# Tuning an antibody against a helix-turn-helix protein

The target is a helix-turn-helix protein from Bacillota: MQTEFPERYITLGLKIAYYRKKAGMTQEVLAERIGKSVNFVGQVEGTGTVRGVSLETLFKIAQVLKIPPSKLLEDD

The starting binder is an antibody Fv: VH: QVQLQESGPGLVKPSQTLSLTCSFSGFSIGGPVVIVGWIRQPSGKGLEWLAYINFEDKEYYNPSLKSRLTISKDTSKNQVSLKITSVTAADTAVYFCARLLIRFFLYWGQGTLVTVSS VL: DIQMTQSTSSLSASVGDRVTITCRASQRINNKLAWYQQKPGKAVKLLIYYAKYLQSGVPSRFSGSGSGTDYTLTISSLQQEDFATYFCQQGYSSSWTFGQGTKLEIK

A model of the two together, with the target as the first chain:
Amino acid sequence: MQTEFPERYITLGLKIAYYRKKAGMTQEVLAERIGKSVNFVGQVEGTGTVRGVSLETLFKIAQVLKIPPSKLLEDD
Amino acid sequence: QVQLQESGPGLVKPSQTLSLTCSFSGFSIGGPVVIVGWIRQPSGKGLEWLAYINFEDKEYYNPSLKSRLTISKDTSKNQVSLKITSVTAADTAVYFCARLLIRFFLYWGQGTLVTVSS
Amino acid sequence: DIQMTQSTSSLSASVGDRVTITCRASQRINNKLAWYQQKPGKAVKLLIYYAKYLQSGVPSRFSGSGSGTDYTLTISSLQQEDFATYFCQQGYSSSWTFGQGTKLEIK
Repeated sequence: MQTEFPERYITLGLKIAYYRKKAGMTQEVLAERIGKSVNFVGQVEGTGTVRGVSLETLFKIAQVLKIPPSKLLEDD
Repeated sequence: QVQLQESGPGLVKPSQTLSLTCSFSGFSIGGPVVIVGWIRQPSGKGLEWLAYINFEDKEYYNPSLKSRLTISKDTSKNQVSLKITSVTAADTAVYFCARLLIRFFLYWGQGTLVTVSS
Repeated sequence: DIQMTQSTSSLSASVGDRVTITCRASQRINNKLAWYQQKPGKAVKLLIYYAKYLQSGVPSRFSGSGSGTDYTLTISSLQQEDFATYFCQQGYSSSWTFGQGTKLEIK
């Protein structure tokens, strides 16, 4: 994926993994609940590639993880 | 604004323990994906990774130095520390702390020189 | 350990030149490579990560390329402030290692 913000997408993926694990959820379960493949969740959370996430998908992830979307985007 | 500041003894005698501290501002080291660590550079030489500690408090060490290194963090002070036991002249270097981006060193401190000498 | 070799330890160039610095890994590292800039008296600066991604705030004249064992850092039009020492680093193995550095000097 071409982006001016690769660090932000990498950080987003790390935060999705962090909150998913904190919720006791596997990648497979998250993928099912957001209507995506486990490969998609793996690519988003992965650190070897940069995978884009639409705003709609971001909101679905936050809803499933029961966190405000801001938790996934905030600066540390 | 992200800032990292190393603090060290300047001079340490051989066989003693070298203790270093890094203070962070502009982010919390207790953040959900924050990784911090240490690198060193002997005078006129290359860079050598030493250790890092992640947001789950798991510690990772350069295998060549592992037996002598201890990394720890204090989230309440927003600080990370490194100890190196049984130092020799080979441990004379500039020591840098850094915030990591997974496996790469994103933000570096200015470095602090530690000299090991009698 | 994976050895990272920068075959050129010192390189002379003029402002405006296109400069290429190379880095070779002793085994394949799956693009888990970064480039850093070091100037005396300043914090080391991450330039490129995962072989090709430009870090925020780094000028677009810097670019990274390569795969497998062979990686390059390119400066398309050298500026006065680019005279520094450049290091590559592999983040692939359990023991991260750096190249020995390439010092870029004014001609």

The site combines a helical stretch of the target, including P6, E7, I10, L14, K15 and Y18, with loop residues such as T47, V50 and the terminal D76. Binder residues are labelled heavy or light, and unlabelled residues belong to the target. Numbering runs sequentially along each chain, without an antibody numbering scheme.

All structures and binding effects here are computed, not measured. Each mutant is compared with the reference, the best design so far.

## 1. Light Y53F

Q: Light Y53, in CDR-L2, rests against P6 and V50. What happens without its hydroxyl?

A: The mutant ranks worse and cannot be placed reliably on the target, so the cause is unclear.

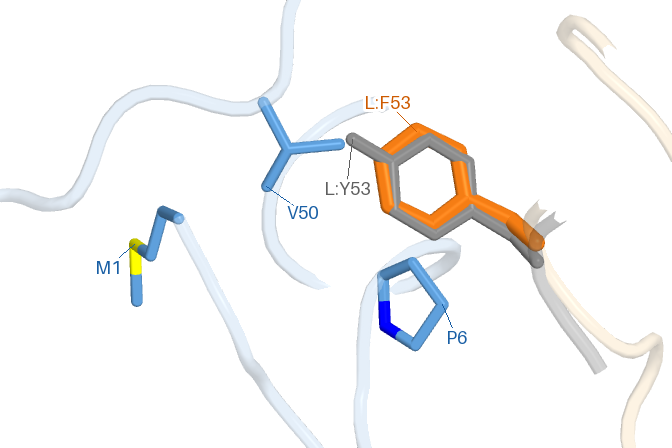
Light Y53F with target P6 and V50, showing the old side chain in gray, the new one in orange and target residues in blue. These views use one predicted model apiece and draw its polar contacts as dashes; only those that persist from model to model count as bonds in the text.

## 2. Heavy R103N

Q: Heavy R103, in CDR-H3, hydrogen-bonds to T47. How does the shorter asparagine compare?

A: It ranks about the same, and the reference stays. Asparagine makes no lasting target contact, suggesting that the hydrogen bond contributes little.

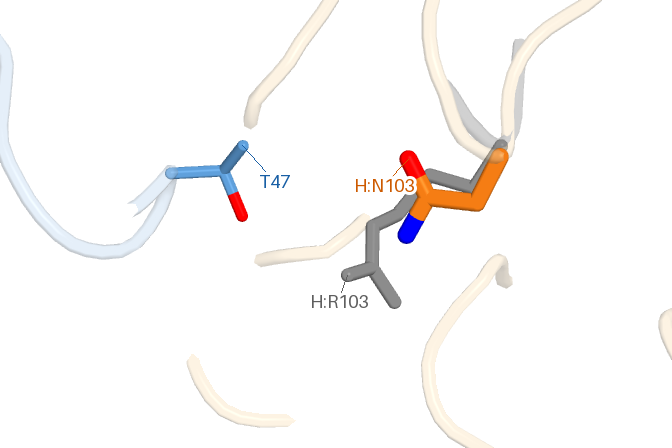
Heavy R103N with target T47.

## 3. Heavy F27Y

Q: Heavy F27, in CDR-H1, only grazes D76. What does adding a hydroxyl do?

A: The ranking is essentially unchanged, so phenylalanine stays. Tyrosine makes fuller contact with D76, apparently to little effect.

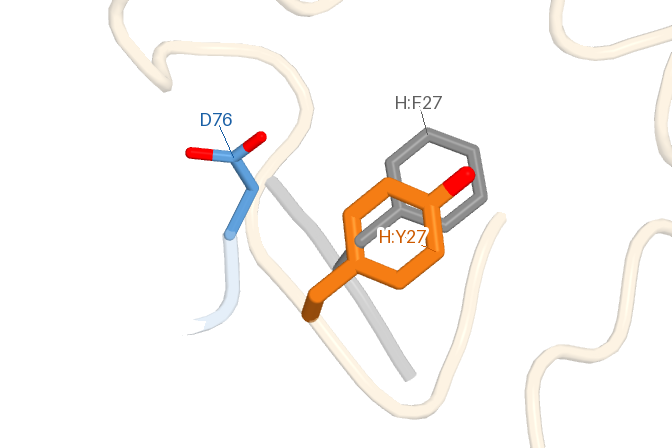
Heavy F27Y with target D76.

## 4. Light Y53I

Q: What if isoleucine replaces the light Y53 ring that lies against P6 and V50?

A: The modelled interaction gets stronger, and this becomes the reference. Isoleucine keeps P6 but gives up V50. Elsewhere, heavy F27 settles against D76, heavy V33 against Y18 and light Y50 against G48. Heavy I102 loses I10, heavy L106 loses E7, and heavy R103 drops its hydrogen bond to T47. A compact, branched side chain may let both chains seat more favorably.

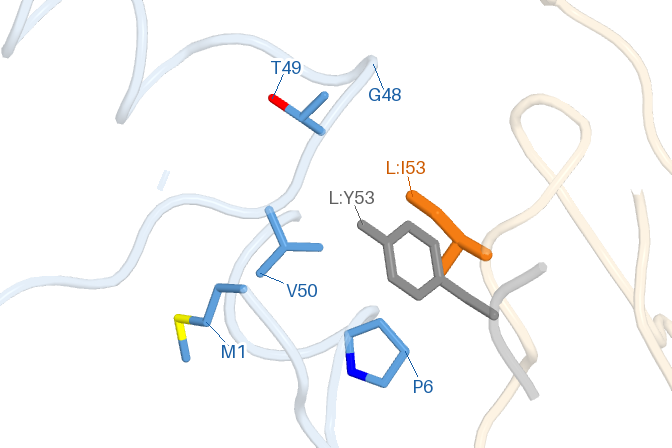
Light Y53I with target P6, G48 and V50.

## 5. Heavy V34G

Q: Heavy V34, in CDR-H1, sits against D76. What follows from removing its side chain?

A: The mutant ranks far worse, with no dependable docking arrangement. Glycine probably leaves a gap beside D76 and may loosen the loop.

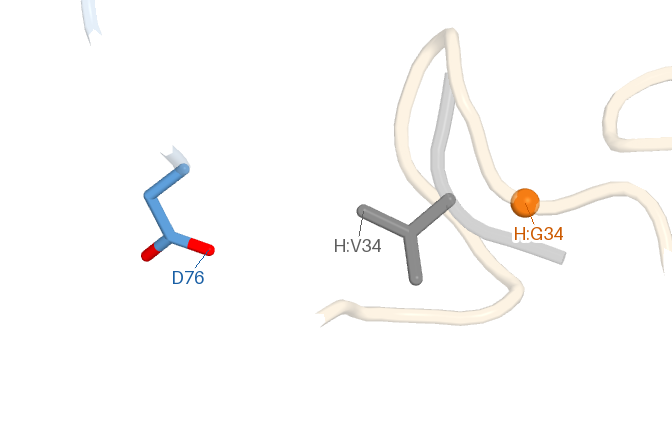
Heavy V34G with target D76.

## 6. Heavy P32L

Q: Heavy P32, in CDR-H1, leans on the Y18 ring. How does leucine fare there?

A: The modelled interaction gets weaker. Leucine reaches K15, Y18 and Y19, and its backbone hydrogen-bonds to D76. Light I53 also picks up T49 and V50, while heavy V33 loses Y18. Proline's rigid ring may shape the loop in a way that outweighs the added contacts.

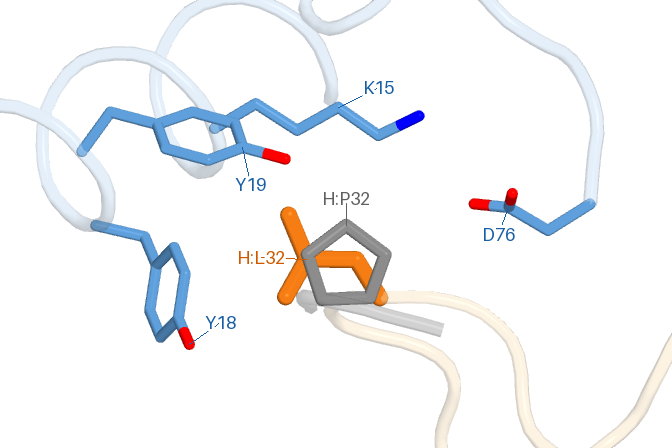
Heavy P32L with target K15, Y18, Y19 and D76.

## 7. Heavy I102V

Q: Heavy I102, in CDR-H3, touches L14 and T47. What is the effect of trimming it by one carbon?

A: This mutant ranks better and takes over as the reference. Valine touches the same residues, so the contacts do not explain the gain. It may fit the space with less strain.

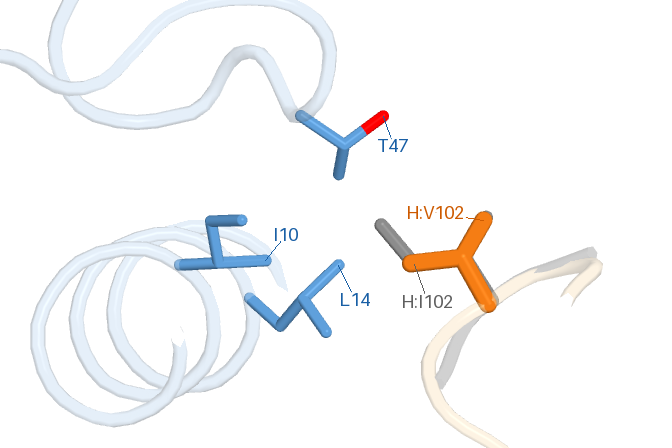
Heavy I102V with target I10, L14 and T47.

## 8. Heavy V33L

Q: Heavy V33, in CDR-H1, nestles among L14, K15 and Y18. How does the larger leucine compare?

A: It ranks far worse, and the complex has no reliable predicted geometry. Leucine may be too bulky for this spot on the helix.

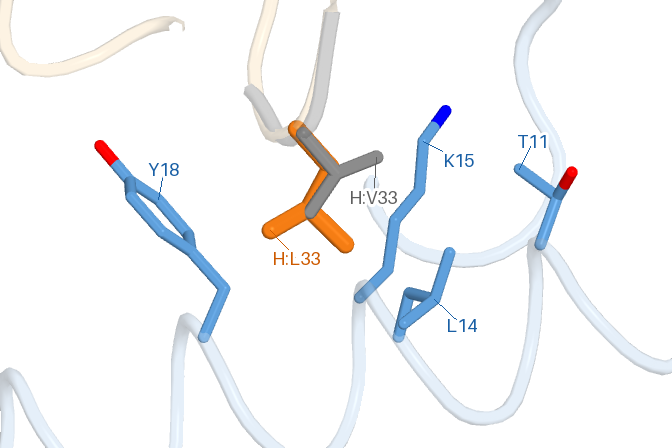
Heavy V33L, laid onto the earlier design's pose, with target T11, L14, K15 and Y18.

## 9. Heavy V102M

Q: Heavy V102 now lies against L14 and T47. What does a long, flexible methionine do?

A: The modelled interaction gets much weaker. Methionine keeps both partners, while E7 gains contact with heavy L106 and hydrogen bonds from heavy Y107 and light Q55. These contacts do not account for the drop, but the order of valine, isoleucine and methionine suggests a preference for short, branched side chains.

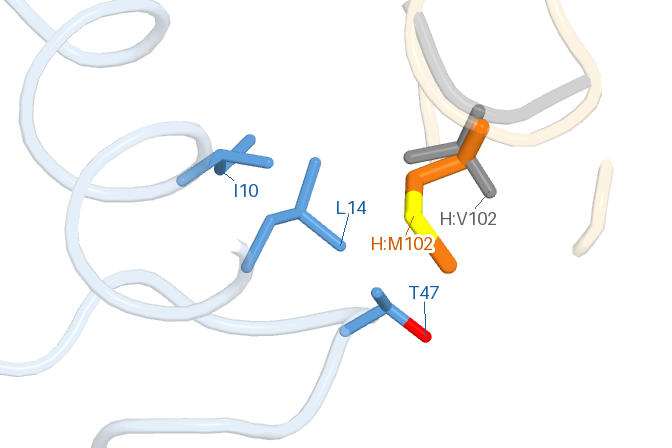
Heavy V102M with target I10, L14 and T47.

## 10. Heavy R99N

Q: Heavy R99, in CDR-H3, forms a salt bridge with D76. What happens with asparagine?

A: The result ranks far worse, and its placement on the target is uncertain. Short, neutral asparagine cannot form the salt bridge, which probably anchors the target's acidic end.

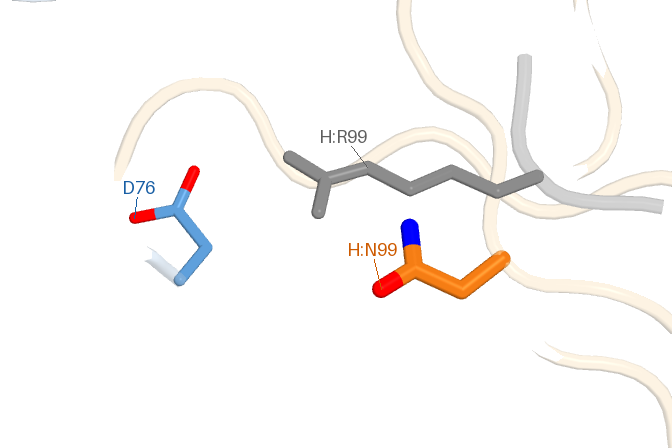
Heavy R99N with target D76.

## 11. Light Q55K

Q: In the reference, light Q55 in CDR-L2 only brushes P6 and E7. What does lysine change?

A: The mutant ranks better and is carried forward. Lysine itself hardly meets E7, but light Y49 gains packing and a hydrogen bond there, and the light S56 backbone also bonds to E7. Heavy L101 loses contact with E7, and light S56 loses a hydrogen bond to the E4 backbone. The positive charge may help position the glutamate among these light-chain partners.

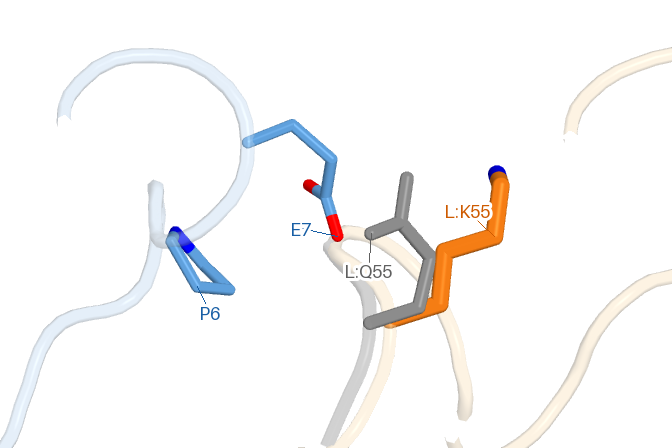
Light Q55K with target P6 and E7.

## 12. Light S56D

Q: Light S56, in CDR-L2, hydrogen-bonds to E7 through both backbone and side chain. How does aspartate fare?

A: Far worse than serine. The backbone bond survives, but the side-chain bond goes, as does a bond from light Y49 to E7. Aspartate also puts a negative charge beside the glutamate, probably adding repulsion.

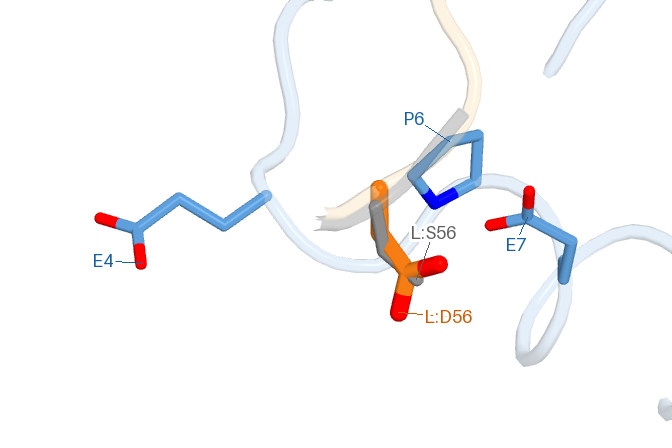
Light S56D with target E4, P6 and E7.

## 13. Light S56K

Q: What if light S56, hydrogen-bonded to E7, becomes a positively charged lysine?

A: The modelled interaction is much weaker. Lysine touches F5 and keeps the backbone bond to E7, but loses the side-chain bond. With both charges faring poorly, serine's small size and hydroxyl seem to be what matters.

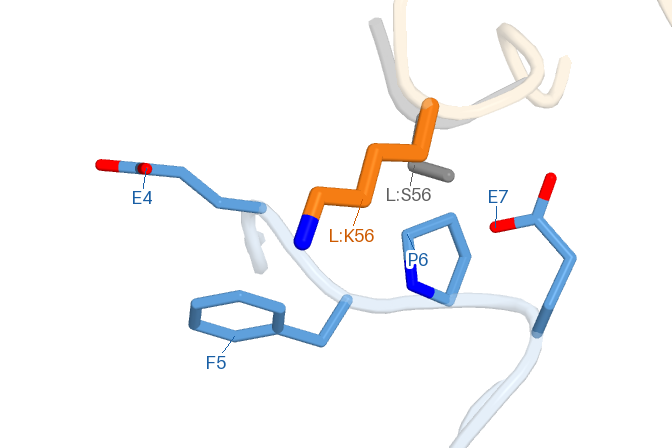
Light S56K with target F5, P6 and E7.

## 14. Heavy P32Y

Q: Heavy P32 still rests on Y18. What comes of giving it an aromatic ring?

A: This substitution ranks far worse. Tyrosine contacts both Y18 and Y19, but, as with leucine, wider reach apparently cannot make up for losing proline's compact, constrained shape.

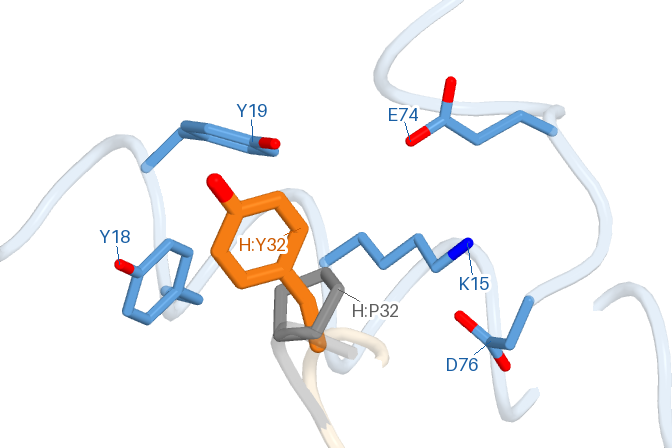
Heavy P32Y with target K15, Y18 and Y19.

## 15. Heavy P32E

Q: Heavy P32 contacts Y18, about a helical turn from the positive K15. How does glutamate do here?

A: It ranks far worse, and no trustworthy binding geometry emerges. Losing proline is again a likely cause, and the nearby acidic D76 may also repel glutamate.

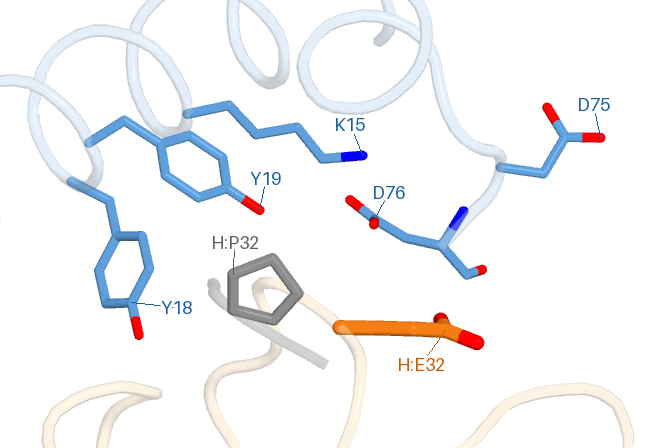
Heavy P32E with target K15, Y18, D75 and D76.

## 16. Light Y49R

Q: Light Y49, a framework residue, lies against P6, E7 and I10 and hydrogen-bonds to the backbone and side chain of E7. What does arginine do in its place?

A: The modelled interaction weakens sharply. Arginine merely skims those residues, along with T47 and V50. Light I53 loses P6, although heavy L101 gains I10. A positive charge seems unable to replace tyrosine's flat ring and well-placed hydroxyl.

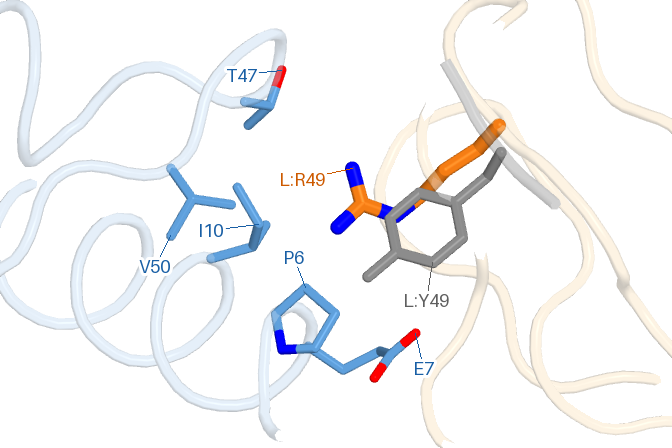
Light Y49R with target P6, E7, I10, T47 and V50.

## 17. Heavy F55W

Q: Heavy F55, in CDR-H2, sits against Y18. What difference does a larger ring make?

A: The ranking holds about level, and the reference stays. Tryptophan also contacts Y18, suggesting that either ring can serve.

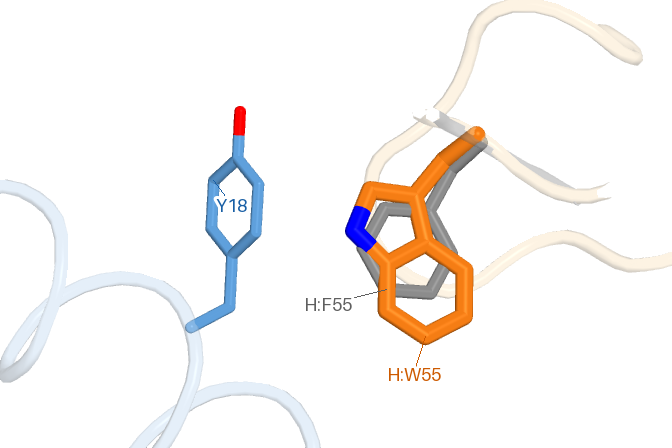
Heavy F55W with target Y18.

## What this target wants

The best design carries light Y53I + heavy I102V + light Q55K. It ranks far better than the start, and its interface is predicted with confidence.

Its sequence is: VH: QVQLQESGPGLVKPSQTLSLTCSFSGFSIGGPVVIVGWIRQPSGKGLEWLAYINFEDKEYYNPSLKSRLTISKDTSKNQVSLKITSVTAADTAVYFCARLLVRFFLYWGQGTLVTVSS VL: DIQMTQSTSSLSASVGDRVTITCRASQRINNKLAWYQQKPGKAVKLLIYYAKILKSGVPSRFSGSGSGTDYTLTISSLQQEDFATYFCQQGYSSSWTFGQGTKLEIK

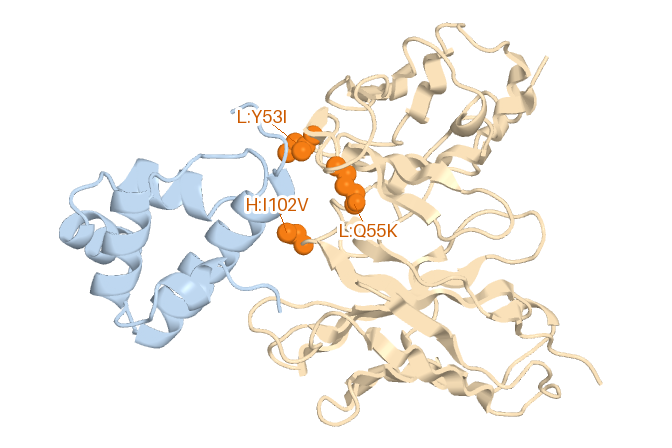
The final complex, with the target in pale blue, the binder in pale orange and side chains that differ from the start as orange spheres.

On the heavy chain, the predictions favor compact hydrophobic side chains: heavy P32 against Y18, heavy V33 among L14, K15 and Y18, and heavy V102 by T47. An aromatic ring at heavy position 55 adds to the cover on Y18. At D76, they favor the salt bridge from heavy R99, with heavy V34 alongside.

On the light chain, they favor holding E7 with hydrogen bonds from light Y49 and light S56, with the positive light K55 nearby and the branched light I53 against P6.

The predictions argue against longer side chains at heavy positions 32, 33 and 102, even where they add contacts. They also disfavor stripping away heavy V34 or the charge of heavy R99, placing phenylalanine at light position 53, and replacing light Y49 or light S56 with charged residues.